# Fitting a nanobody to the helices and loop of a DUF86 protein

A site that combines greasy helical side chains with an exposed loop poses a double chemical problem. A binder has to cover the nonpolar surface while offering hydrogen bonds to backbone groups that lose their water. Here the site belonged to an archaeal DUF86 domain-containing protein, and the binder was a nanobody.

Target sequence: MNLKDLIREVIERGIYYEGAIILKSLAEKLHDIEKGEGDCGIIEAFEIGLLLGSLRNHLFYDEYIKLENLVLDSIEKCLLRKK

Starting nanobody: EVQLQASGGGLVQAGGSLRLSCAASGRTDSVFIVAWFRQAPGKEREFVTAIILIFGSSSYTDSVKGRFTISRDNAKNTVYLEMNSLKPEDTAVYYCATRVGKRIRFSSKPEDYDYWGQGTQVTVSS

In silico complex, binder last:
């Protein structure tokens, strides 16, 4: 499952506006990393962690775990790319 | 406090194309979903398509899938409906609508929408 599919699942069941804004911000950061325009250093990882944590009250448990895995995979790929 | 203006309707031959516009004004920072509905004479208003503005995700009723495309232009606060391969059964007054509120989800029910634009007539001749 990719981030686009997760977002579609979330909007099919519905999400509050506040959660949607946070999810969009996180999605943009992951997209920037995927394009090679983002950074996976300590400041960026901290910001991503804050956004992910803020989504705990907006996502179902299974959605949150899927998103957490997507975040970890993205950061890992970014760190490997720096080699 | 949100105003919507639908435009772009007209008369076209079957198989033709039209692009409708729905321009939003007023408190547009509270507009998260825009939907198109249509109403043919003697029929109830029916759902055509919707777009979730923050994500750009769209949903379509089955009868228009592959022929109609909804899109947005954030700079102009405008949503478009590109209608291709038009059929006489697409003849209707087309309305755009939005819902302001805290929960973002698709809905095909007219009663879930708070603000409605004036309709624009689409007529498809055979």

All structures and binding outcomes described here were computed, and none was measured. Residues are numbered sequentially along each chain, with no antibody numbering scheme. In each round, a script mutated the best design so far, called the template, and the variant was compared with it.

## Round 1: R103P and I104F

In the binder's CDR3 loop, Arg103 hydrogen-bonded to the backbone of target Arg13 and rested against Gly14 and Tyr16. Binder Ile104 paired its backbone with target Ile15 and touched Tyr17. Mutating both was predicted to be severely damaging, and no reliable complex emerged. Proline may have distorted the loop or phenylalanine crowded it, but their effects could not be separated.

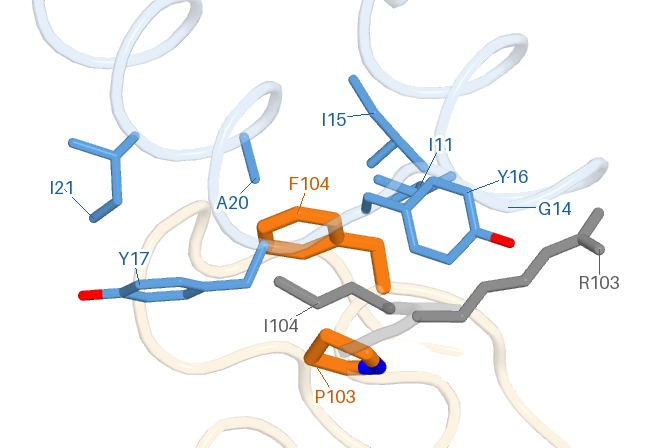
R103P and I104F are laid onto the template's pose, with old side chains gray, new ones orange and target residues, including Ile15, Tyr16 and Tyr17, blue. Each close-up shows one of several predicted models, with close polar atoms joined by dashes; the text follows the consensus of the predictions, so the two can differ.

## Round 2: R103K

Binder Arg103, which met target Arg13, Gly14 and Tyr16, became lysine. The mutation was predicted to be neutral and was not kept. Lysine still lay against Gly14 and Tyr16 but lacked the hydrogen bond to Arg13, suggesting that this bond was dispensable.

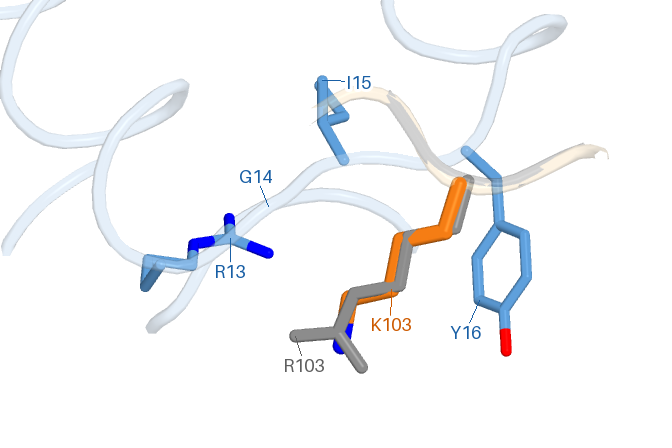
R103K is shown beside target Arg13, Gly14 and Tyr16.

## Round 3: F106Y

Phe106 in CDR3 leaned on target Ile11. With tyrosine there, the nanobody was predicted to bind far worse and could not be placed with confidence. The added hydroxyl may have lacked room or a hydrogen-bonding partner.

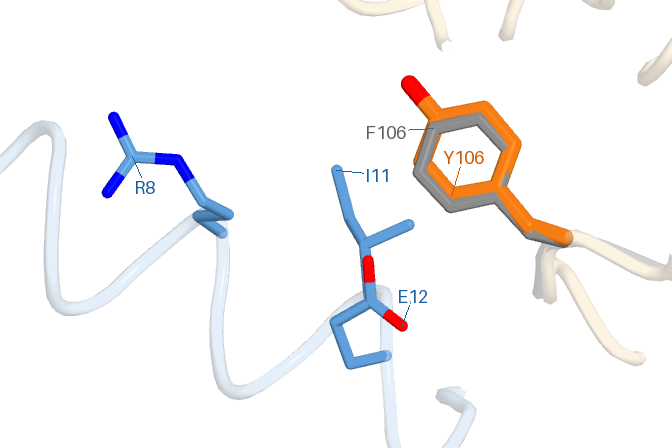
F106Y is shown near target Arg8, Ile11 and Glu12.

## Round 4: S58T and R105K

Ser58 in CDR2 made a backbone hydrogen bond to target Arg8, while Arg105 in CDR3 touched target Gly14. The double mutation was predicted to be advantageous and gave the new template. Thr58 kept its bond, and Lys105 lay along target Glu12, Arg13 and Gly14. That broader contact may have helped, although neither mutation was tried alone.

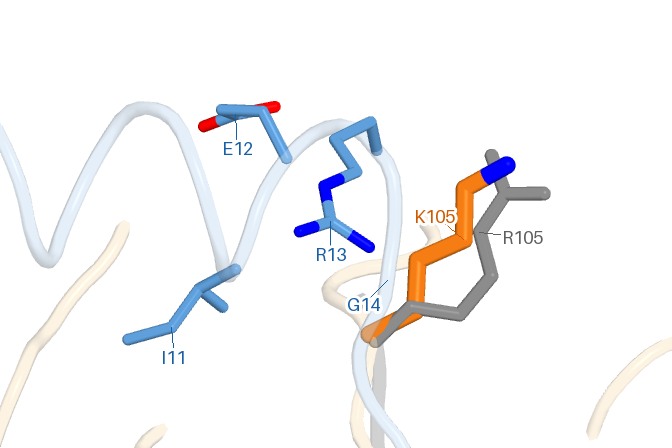
R105K is shown with target Glu12, Arg13 and Gly14.

## Round 5: F32L and I104Y

Binder Phe32, in CDR1, and Ile104 both contacted target Tyr17, and Ile104 also bonded to the target's Ile15 backbone. The variant was expected to be a much weaker binder, and its placement was uncertain. A bulky ring at 104 may have disturbed the backbone pairing, though Leu32 could also have contributed.

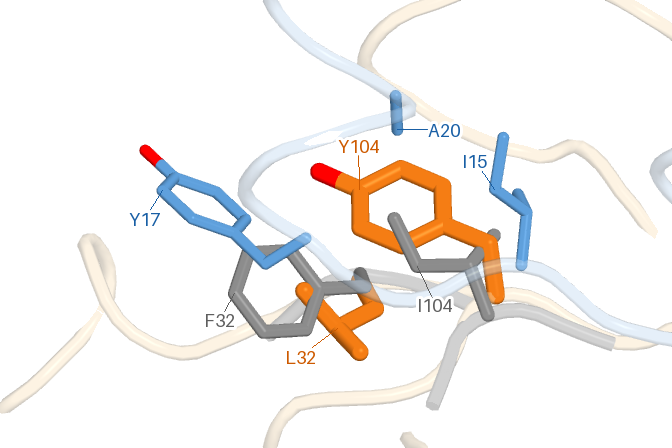
F32L and I104Y are shown around target Ile15, Tyr17 and Ala20.

## Round 6: F32N

Binder Phe32, whose ring met target Tyr17, became a small, polar asparagine. This was predicted to be beneficial and was carried forward. Asn32 made no persistent contact with the target, so the aromatic contact appeared unnecessary. The contacts did not explain the gain itself.

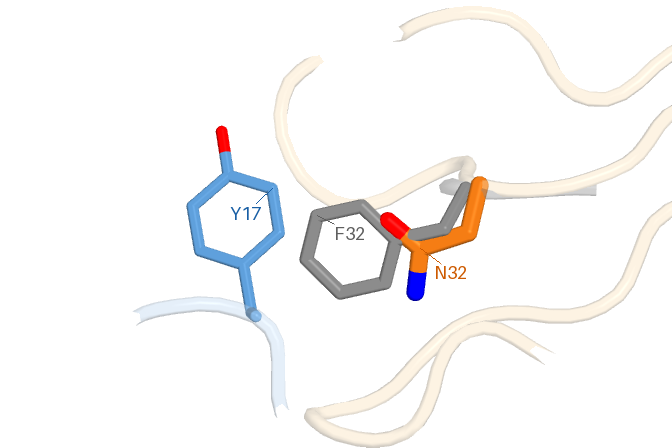
F32N is shown with target Tyr17.

## Round 7: K102Q

Lys102 in CDR3 shared a main-chain hydrogen bond with target Tyr17. The glutamine variant was predicted to bind better and became the template. The bond persisted, and binder Arg103 regained contact with target Tyr16. Removing a positive charge from a strongly basic loop may have helped it settle.

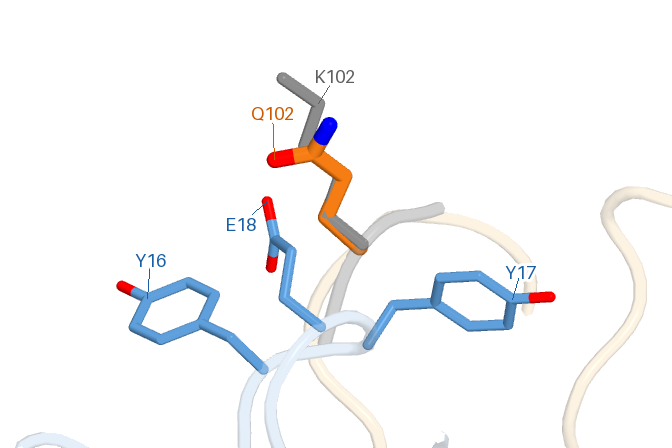
K102Q is shown beside target Tyr16, Tyr17 and Glu18.

## Round 8: F55D

Phe55 in CDR2 nestled among Ile7, Ile11, Ala20, Leu23 and Lys24 on the target's helices. Aspartate was predicted to be highly deleterious, leaving no trustworthy model of the complex. It probably removed extensive nonpolar contact and put a charge where shedding water was costly, despite the nearby lysine.

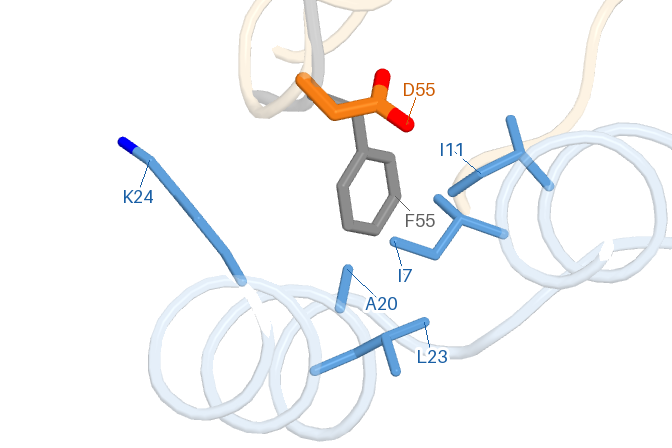
F55D is shown among target Ile7, Ile11, Ala20, Leu23 and Lys24.

## Round 9: I104M

Binder Ile104, bonded to target Ile15 and resting on Tyr17, became methionine. The variant was far inferior by the score and had no well-defined bound position. Both residues are hydrophobic, so isoleucine's compact, branched shape probably mattered.

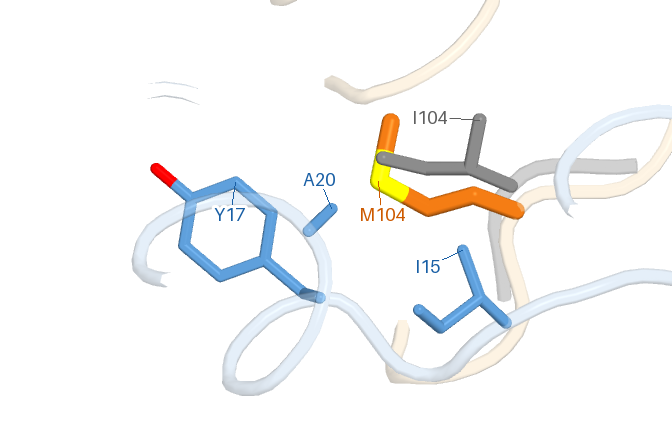
I104M is shown with target Ile15, Tyr17 and Ala20.

## Round 10: S107T

Ser107 in CDR3 had no lasting contact with the target. Threonine was predicted to be advantageous and entered the template. It made no lasting contact either, and neighboring binder Phe106 stopped packing against target Ile11. These contacts did not account for the improvement, though a branched residue might have steadied the loop.

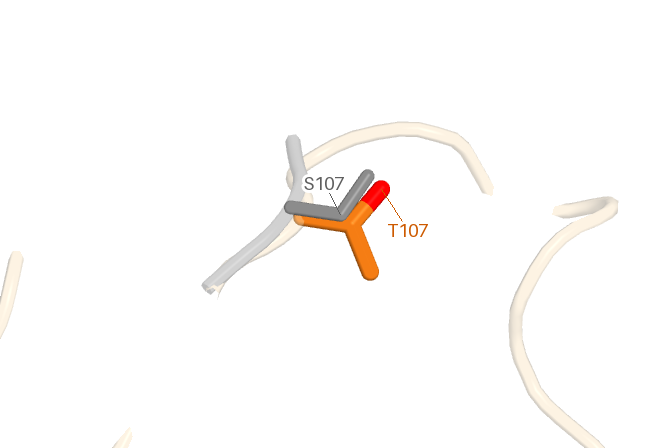
S107T is shown with no target residue close enough to draw.

## Round 11: R103Y and I104F

Binder Arg103 bonded to the backbone of target Arg13 and touched Tyr16, while binder Ile104 engaged target Ile15 and Tyr17. With both made aromatic, the nanobody was predicted to bind worse, and the template stood.

Both hydrogen bonds survived. Tyr103 added contacts with target Gly14 and Ile15, Phe104 reached target Ala20, and binder Gln102 came to rest on target Tyr17. The extra contacts thus brought no net benefit, perhaps because accommodating the rings strained the loop.

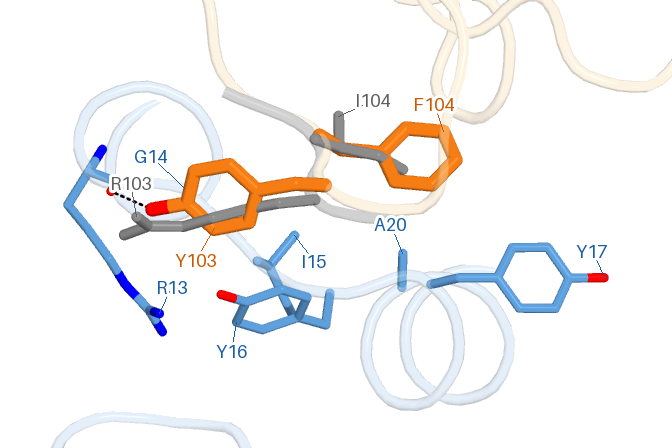
R103Y and I104F are shown along target Arg13 through Tyr17 and Ala20.

## Round 12: S108T

Ser108 in CDR3 did not consistently touch the target. Threonine was predicted to be tolerated, with essentially no change, and was not adopted. It too formed no stable contact, which probably explained the indifference.

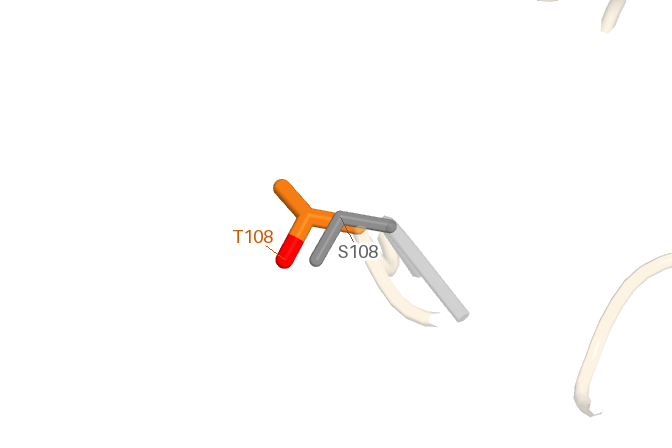
S108T is shown with no target residue in drawing range.

## Round 13: I104T

Binder Ile104, the partner of target Ile15 and Tyr17, became threonine. This was predicted to be very damaging, and no dependable binding geometry was found. Threonine is also branched but is smaller and polar, suggesting that branching without enough nonpolar bulk was insufficient.

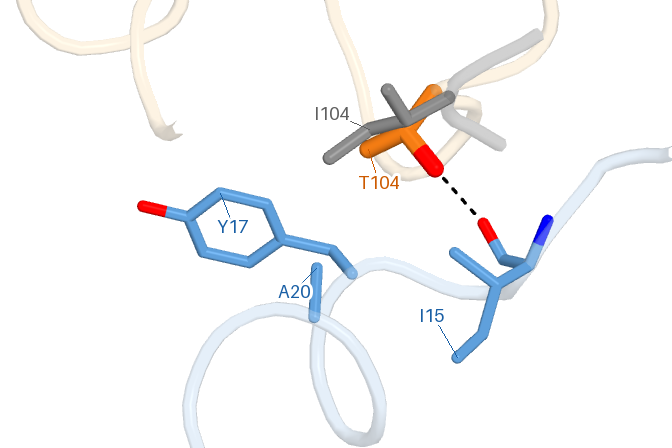
I104T is shown near target Ile15, Tyr17 and Ala20.

## Round 14: I104M and K105Q

Binder Ile104 contacted target Ile15 and Tyr17, and binder Lys105 lay against target Arg13 and Gly14. The double mutant was expected to be a far weaker binder.

Met104 retained the old contacts and added packing against Ile15, while Gln105 added hydrogen bonds to the target backbone at Glu12 and Arg13. Binder Phe106 packed against target Ile11 again but lost the main-chain hydrogen bond it made to that residue in the template. Given round 9, methionine was a likely liability that the new bonds did not offset.

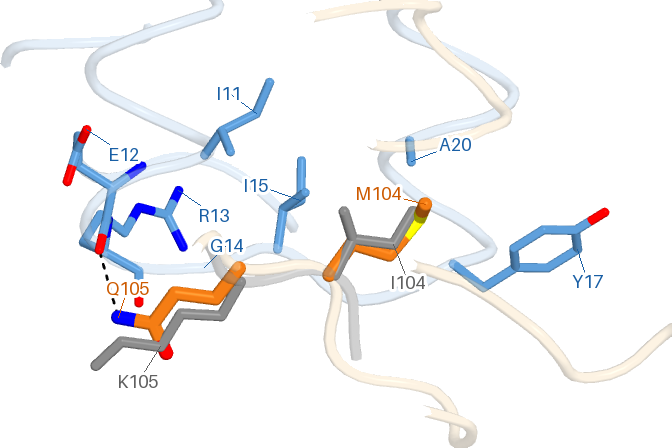
I104M and K105Q are shown with target Ile11 through Ile15 and Tyr17.

## Round 15: I52T

Ile52 in CDR2 sat against target Ile11. Threonine was predicted to be strongly deleterious. It still touched Ile11, and binder Phe106 gained packing against target Ile11 and Glu12, so the contacts alone did not explain the loss. A smaller, hydroxyl-bearing side chain probably covered this greasy spot less well.

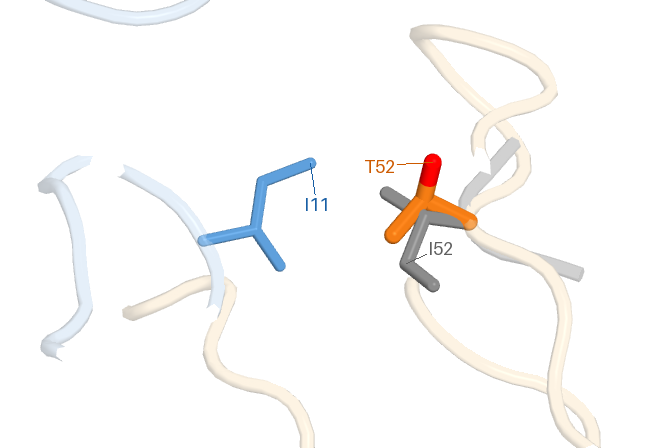
I52T is shown beside target Ile11.

## Round 16: I54P

Ile54 in CDR2 spanned Tyr17, Ala20, Ile21 and Lys24 along a target helix. The proline variant was predicted to bind much worse. That packing gave way to a backbone hydrogen bond with target Lys24, and binder Arg72 came close to the same lysine. Lost nonpolar contact, a constrained backbone and repulsion between positive charges may all have contributed.

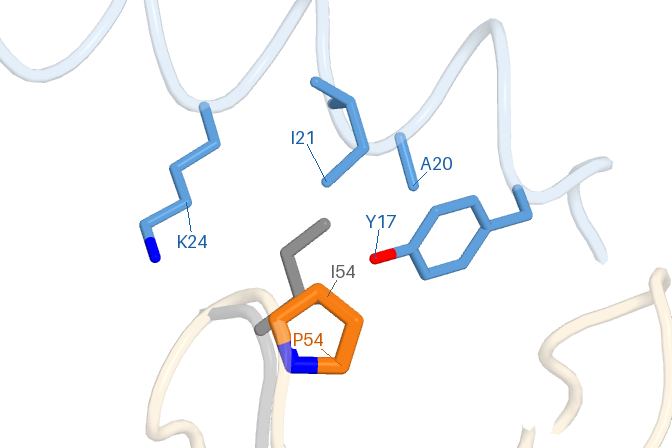
I54P is shown with target Tyr17, Ala20, Ile21 and Lys24.

## The final design and what the target favored

The best design was the template from round 10, carrying F32N, S58T, K102Q, R105K and S107T. It was predicted to bind far better than the starting nanobody, and its interface was modelled with confidence.

Final nanobody: EVQLQASGGGLVQAGGSLRLSCAASGRTDSVNIVAWFRQAPGKEREFVTAIILIFGSTSYTDSVKGRFTISRDNAKNTVYLEMNSLKPEDTAVYYCATRVGQRIKFTSKPEDYDYWGQGTQVTVSS

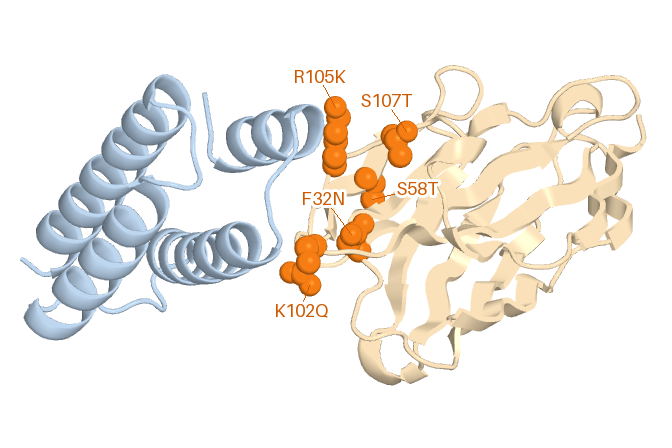
The final complex is shown with the target pale blue, the binder pale orange and side chains that differ from the start as orange spheres.

The predictions favored hydrophobic side chains in CDR2, with Ile52, Ile54 and Phe55 covering the target's helices around Ile11, Ala20 and Lys24. CDR3 supplied backbone pairing, joining binder Gln102, Ile104 and Phe106 to target Tyr17, Ile15 and Ile11, respectively. Position 104 appeared to need a branched, nonpolar side chain, since every variant that replaced its isoleucine fared worse.

Around this core, the predictions favored uncharged amides at binder positions 32 and 102, threonine at 107, and Thr58 together with Lys105. They accepted arginine or lysine at 103 and serine or threonine at 108. They argued against threonine at 52, proline at 54, aspartate at 55 and tyrosine at 106, and against giving up Ile104 even for a residue that touched more of the target.